User: The target is a response regulator from Actinomycetes, possibly just one domain of it.

Target sequence: MSLRIVVAEDSVLMRNGIVSLLTRFEHEVIAEVSTAEGLIEAVEADAPDLVITDVRMPPAHSDDGLRAAVKLRARHRQLPVLVLSQYVEQS

Starting nanobody, numbered sequentially along the chain: QVQLVESGGGLVQAGDSLRLSCAASGRTFSRYGMGWFRQALGKEREFVAVIFSSGGITYYTDSVKGRFTISRDNAKNTVYLQMNSLKPEDTAVYYCARLGRLFEDDGTISFEFDYWGQGTQVTVSS

Co-folded model of the target and the binder:
């Protein structure tokens, strides 16, 4: 039931919200990272059950999170990666 | 619950080699990074080396680079520290630890270790 989760998000507010929610559902957040490179190192350091990553992260703030997710999938073919988008705004 | 037991310490002369072993209990060893720390008399515990769960990534403190090698055998639930060209300043109690959490903020990485062994004494005489 409990998953070991890596959270990649450069916004402190958003990251804390995600971690709080996951902890409420009794999951274990084993890493909190803010960059694509940090995400890759976290997965290599301790094997997670799930990765939650933002699409845009440093250094480029373009699609580095998505590119990191693709790279992770190449080495960790069965590792689920949940990609979050922050582009959608309501007007 | 995890137990870590170090072994292989002893008294050696400067220039000698020693190999430390750390046996881990449990069935999830291969999922975790492992590290070695040391504490000399009157000093704070300091980081020596870490090996990631993948086995391909290692980090060392500068004073041991080129002399010490961390490795792991997941089949035996064991992490090793091969210590070559030992110096009197390597004298310390060496602790094995399991990586429990990683934090990274803007390129700066912090490791949190959640289980620790009891330590093994290494003494290097001149």
């Amino acid at each position: 039931m409990s998953l070991r989760i890596v959270v990649a998000e450069d916004s402190v507010l958003m990251r804390n919200g995600i971690v709080s929610l996951l902890t409420r559902f009794e999951h274990e957040v084993i890493a909190e990272v803010s960059t694509a490179e940090g995400l890759i190192e976290a997965v290599e350091a301790d094997a997670p059950d799930l990765v939650i990553t933002d699409v845009r992260m440093p250094p480029a703030h373009s699609d580095d999170g998505l590119r990191a997710a693709v790279k992770l999938r190449a080495r960790h073919r069965q590792l689920p990666v949940l990609v979050l988008s922050q582009y959608v705004e309501q007007s | 619950q995890v137990q870590l037991v170090e072994s292989g310490g002893g008294l050696v002369q400067a220039g000698d080699s020693l190999r430390l072993s750390c046996a881990a209990s449990g069935r999830t060893f291969s999922r975790y990074g492992m590290g070695w720390f040391r504490q000399a008399l009157g000093k704070e515990r300091e980081f020596v080396a870490v090996i990631f769960s993948s086995g391909g990534i290692t980090y060392y403190t500068d004073s041991v680079k080129g002399r010490f090698t961390i490795s792991r055998d997941n089949a035996k639930n064991t992490v090793y520290l091969q210590m070559n060209s030992l110096k009197p300043e390597d004298t310390a109690v060496y602790y094995c630890a399991r990586l429990g959490r990683l934090f990274e903020d803007d390129g700066t990485i912090s490791f949190e270790f959640d289980y620790w062994g009891q330590g093994t004494q290494v003494t290097v005489s001149s």

Model: All structures and binding outcomes here come from computational prediction, not measurement.

User: Would ordering F52Y give me a better binder than I have now?

Model: Yes, a better binder is predicted. The binder's Phe52, in CDR2, rests against Glu41, Glu44 and Ala45 on a target helix. Tyrosine keeps those contacts and adds a hydrogen bond to Glu41, so its hydroxyl probably accounts for the gain. This candidate becomes the best design so far.

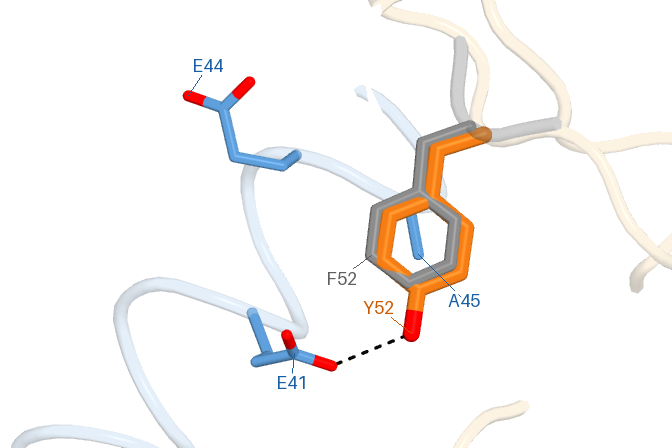
F52Y beside target Glu41, Glu44 and Ala45, with the old side chain gray, the new one orange and target residues blue, as in every close-up. Here and below, any dashes link polar atoms that lie close in one sampled model; the description keeps to bonds found in a majority of the models.

User: Would the G56R variant hurt the binder's grip on the target?

Model: No, predicted binding holds steady. Gly56 in CDR2 makes no lasting contact. Arginine forms a salt bridge with the target's Glu44 but also comes near its Arg75, so attraction and repulsion may cancel. Gly56 stays.

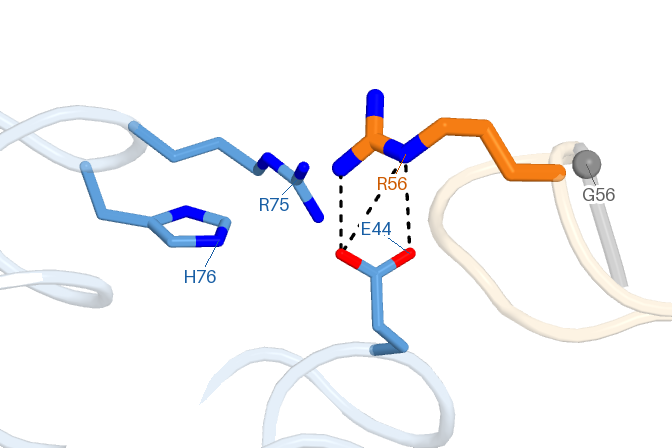
G56R with target Glu44, Arg75 and His76.

User: Does F103Y push affinity up or down?

Model: Neither direction, it seems from the prediction. Either ring at this CDR3 position lies against Glu32 on a target strand. Unlike at position 52, the added hydroxyl finds no partner on the target, which may be why it adds nothing. Phe103 is kept.

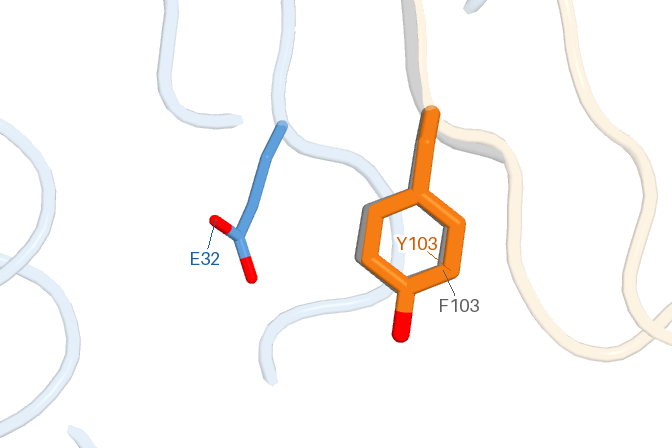
F103Y next to target Glu32.

User: Would G33L give me a better binder?

Model: No, a far worse one is predicted. Gly33 in CDR1 uses its backbone to hydrogen-bond with the target's Ala45 and Asp46, where the helix ends. With leucine, no reliable binding arrangement emerges, so its contacts can't be described. Such a close backbone approach likely leaves no room for a bulky side chain. The substitution is dropped.

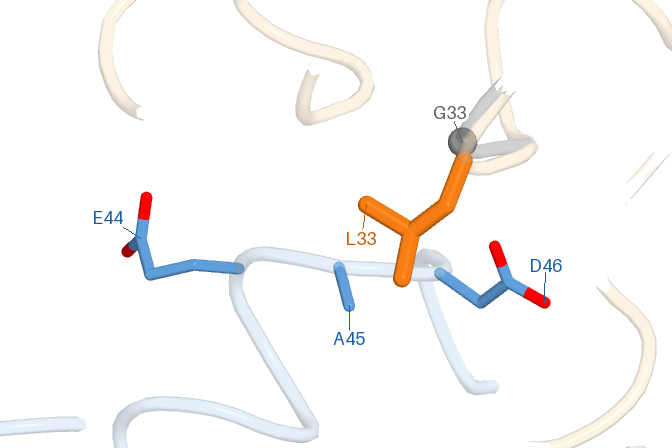
The G33L variant laid onto the earlier design's pose, with target Glu44, Ala45 and Asp46.

User: Would Y52G weaken the grip?

Model: Yes, predicted binding is much weaker. Glycine gives up the hydrogen bond to target Glu41 and only grazes Glu44 and Ala45. The binder's neighboring Ser53 and Ser54 also lose hydrogen bonds to the helix backbone. The ring appears both to cover the helix and to help seat CDR2, so Tyr52 stays.

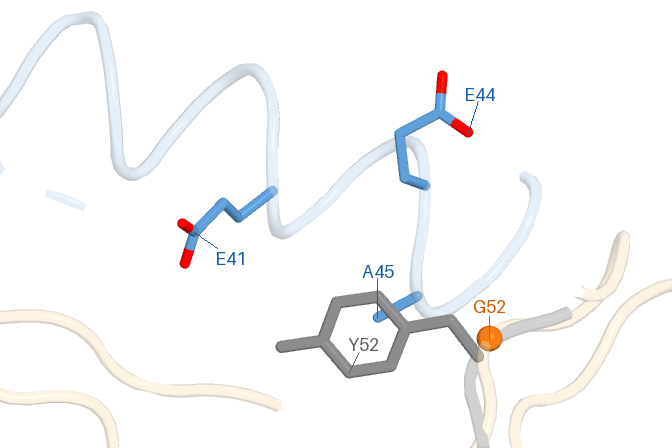
Y52G with target Glu41, Glu44 and Ala45.

User: Which way does Y52L move affinity?

Model: Sharply down, by prediction. Of tyrosine's three partners on the target, leucine keeps only Ala45. CDR1 rearranges too, with the binder's Arg31 losing its hydrogen bonds to target Ala47. Since phenylalanine also reached all three partners, this spot seems to need an aromatic ring's breadth as well as hydrophobicity. Tyr52 remains.

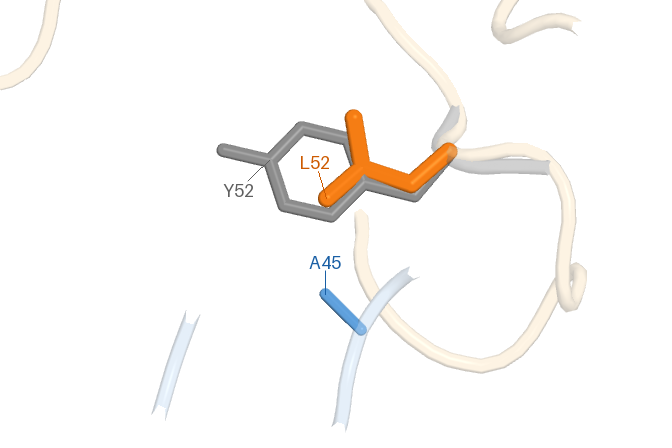
Y52L beside target Ala45, with the old binder laid onto the new pose.

User: Is Y32I a better binder to order than the best design so far?

Model: No, it is predicted to be worse. Tyr32 in CDR1 lies against the target's Arg4 and hydrogen-bonds to it. The shorter, branched isoleucine merely brushes Arg4, Ala45 and Asp46. An aromatic ring is a good partner for arginine's flat, charged end, and losing that pairing probably explains the decline. Tyr32 is kept.

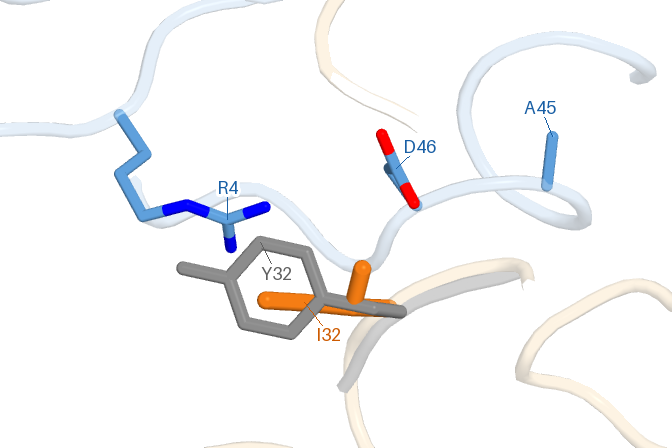
Y32I among target Arg4, Ala45 and Asp46.

User: Would L102M hurt binding?

Model: No, binding is expected to hold steady. Leu102 in CDR3 makes backbone hydrogen bonds with the target's Ile30 and Glu32, while its side chain touches Ala42 on the helix. Methionine preserves these and also reaches Glu41, apparently too small a change to matter. It isn't carried forward.

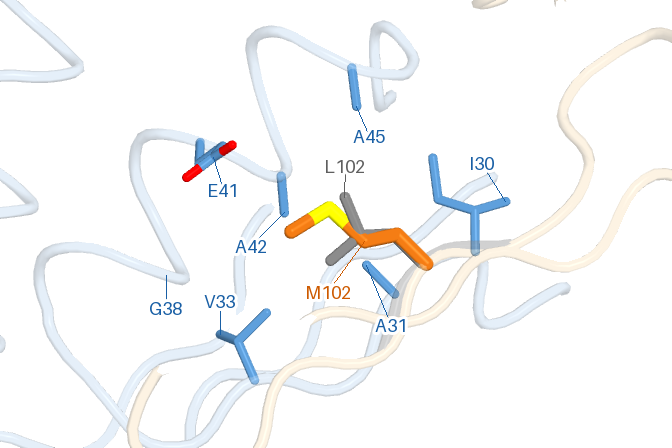
L102M with target Ile30, Ala31, Val33, Gly38, Glu41, Ala42 and Ala45.

User: Does Y32K send affinity up or down?

Model: Down, in the prediction. Lysine gains a salt bridge with target Asp46 but puts a positive charge near Arg4, where the ring used to rest. The binder's Gly33 and Leu99 also lose their contacts with Asp46. As with isoleucine, giving up the ring on Arg4 looks costly, and Tyr32 stays.

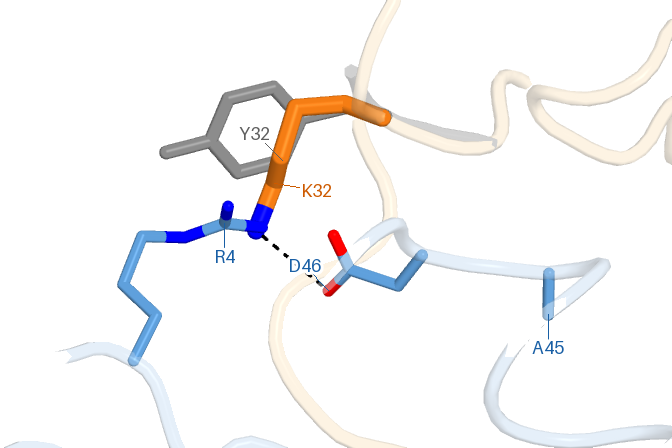
Y32K with target Arg4, Ala45 and Asp46.

User: Would ordering E104K get me a better binder?

Model: No, a worse one is predicted. Glu104 in CDR3 nestles against the target's Val33, Thr35 and Gly38, hydrogen-bonding to both backbone and side chains of Ser34 and Thr35. Lysine keeps the backbone pairing with Glu32 and Ser34, but its side chain forms a salt bridge with Glu41 instead. That, and a new bridge from binder Asp105 to target Arg15, apparently can't replace the lost network. Glu104 is kept.

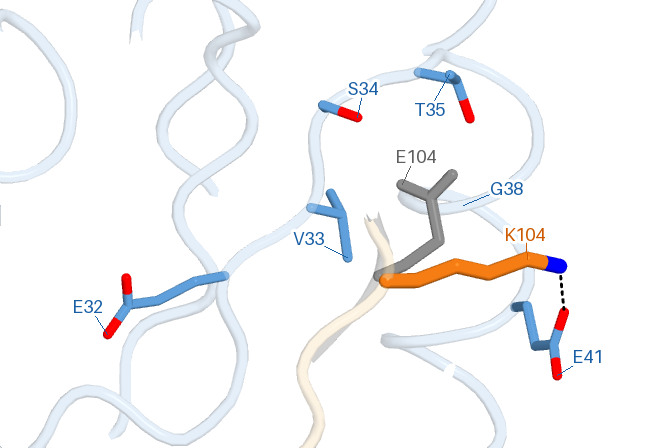
E104K with target Glu32, Val33, Ser34, Thr35, Gly38 and Glu41.

User: Would the E104F variant loosen the grip?

Model: Yes, greatly, according to the prediction. Phenylalanine retains the backbone pairing and touches the target's Val33, Glu37, Gly38 and Glu41, but its ring can't take over the hydrogen bonds to Ser34 and Thr35. Like the lysine result, this suggests the site needs a side chain that accepts hydrogen bonds. Glu104 remains.

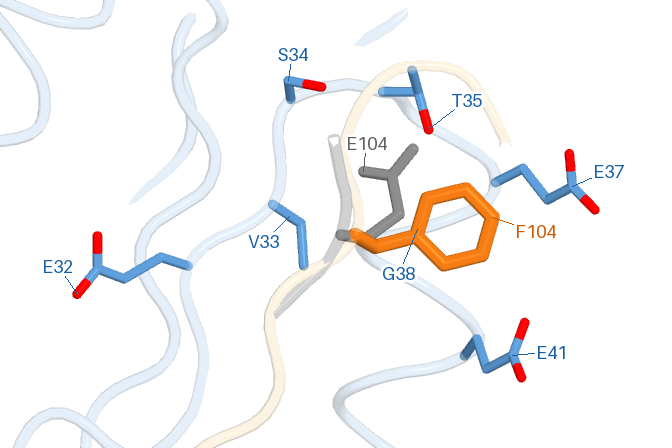
E104F with target Glu32, Val33, Ser34, Thr35, Glu37, Gly38 and Glu41.

User: What does D106Y do to affinity?

Model: It seems to move in neither direction in the prediction. Asp106 in CDR3 bonds to the target's Ser34 through its backbone, which tyrosine does equally well. The ring adds contact with Ser34 and Pro58 without evident benefit, so the side chain may matter little here. Asp106 stays.

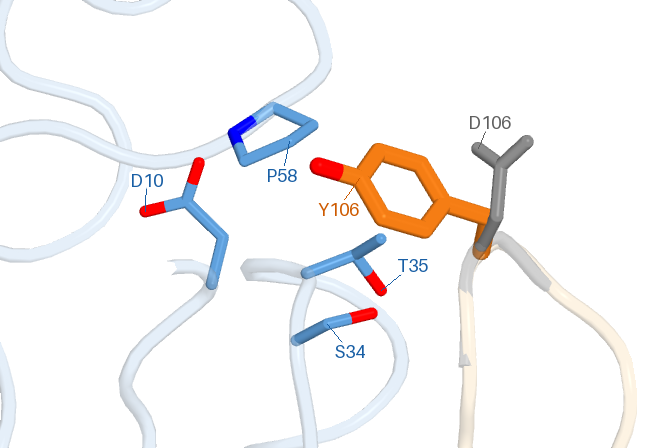
D106Y with target Asp10, Ser34, Thr35 and Pro58.

User: Would L102F give me a better binder than I have now?

Model: Yes, it is predicted to be better. The backbone bonds to target Ile30 and Glu32 persist, and where leucine touched only Ala42, the ring also meets Ala31, Val33, Glu41 and Ala45. It probably fills this largely hydrophobic groove between strand and helix more fully than leucine or methionine. The gain comes despite lost hydrogen bonds from binder Tyr32 to target Arg4 and from binder Glu104 to target Ser34's side chain. This candidate, with Tyr52 and Phe102, is now the best design so far.

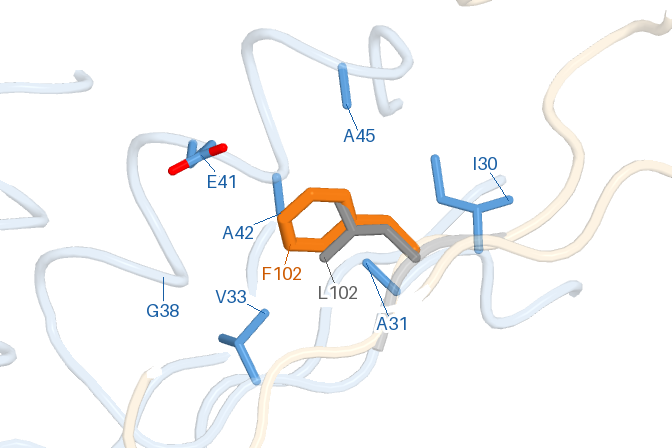
L102F with target Ile30, Ala31, Val33, Gly38, Glu41, Ala42 and Ala45.

User: With Phe102 in place, would G56R hurt the grip?

Model: No, predicted binding again holds steady. Arginine gives this otherwise idle position the same salt bridge to target Glu44 and the same closeness to Arg75. The binder's Tyr32 regains its hydrogen bond to Arg4 with no net benefit, hinting that this bond matters less than the ring's contact. Gly56 is kept.

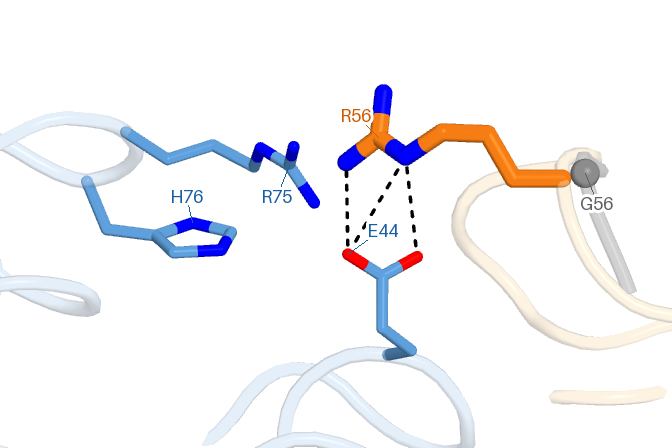
G56R in the Phe102 design, with target Glu44, Arg75 and His76.

User: And does E104F push affinity up or down in this design?

Model: Far down, the prediction says. The ring touches target Val33 and Gly38, but glutamate's side-chain bonds to Ser34 and Thr35 vanish, as does the backbone bond from binder Asp106 to Ser34. A few polar contacts gained elsewhere don't appear to compensate. Glu104 stays.

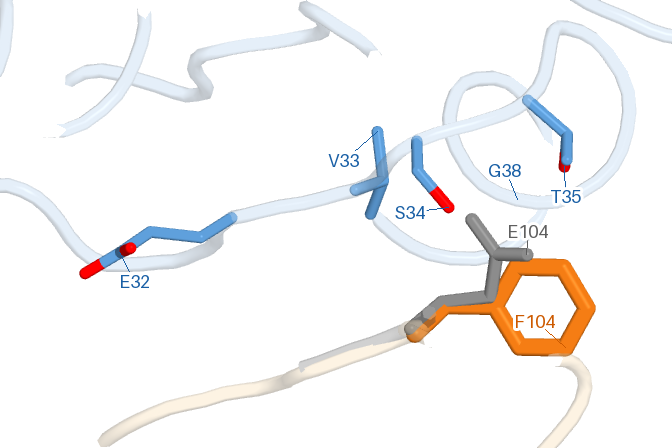
E104F in the Phe102 design, with target Glu32, Val33, Ser34, Thr35 and Gly38.

User: Would ordering Y59R give me a better binder?

Model: Yes, a better binder is predicted. Tyr59 in CDR2 hydrogen-bonds to the target's Glu41, and arginine turns that contact into a salt bridge. Unlike Arg56, it meets no nearby positive charge on the target, which may let the attraction count. The substitution is carried forward.

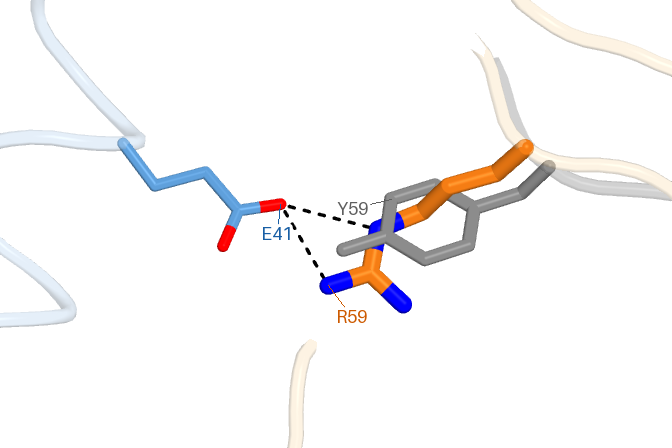
Y59R with target Glu41.

User: Which design comes out best overall?

Model: The one carrying F52Y/Y59R/L102F, which is predicted to bind far better than the starting nanobody.

Its sequence: QVQLVESGGGLVQAGDSLRLSCAASGRTFSRYGMGWFRQALGKEREFVAVIYSSGGITRYTDSVKGRFTISRDNAKNTVYLQMNSLKPEDTAVYYCARLGRFFEDDGTISFEFDYWGQGTQVTVSS

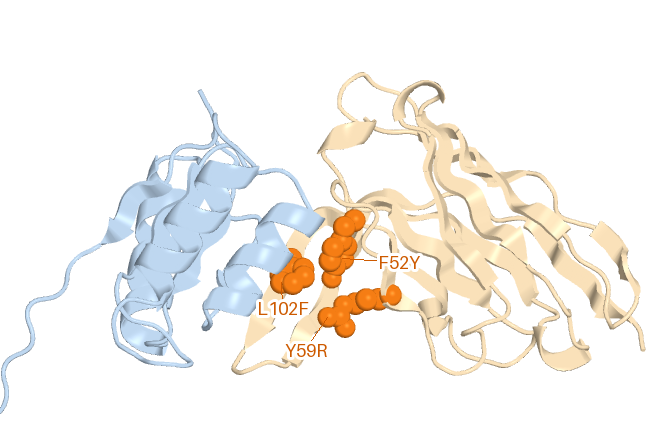
The whole final complex, with the target pale blue, the binder pale orange and side chains that differ from the start as orange spheres.

User: What does this target want from a binder?

Model: The predictions favor a binder that grips the acidic helix around Glu41 to Ala45 and pairs its CDR3 backbone with the target's Ile30, Glu32 and Ser34. On the binder, they favor tyrosine at 52 to cover the helix, arginine at 59 to pair with Glu41, and phenylalanine at 102 to fill the groove between helix and strand. They also favor keeping Glu104 to accept hydrogen bonds from Ser34 and Thr35, Tyr32 against Arg4, and Gly33 for a close backbone approach.

They argue against bulk at 33, giving up the ring at 32 or 52, and a positive or aromatic side chain at 104. The substitutions tried at 56, 103 and 106 make little predicted difference. A new salt bridge appears worthwhile only when it neither displaces a good interaction nor brings like charges together.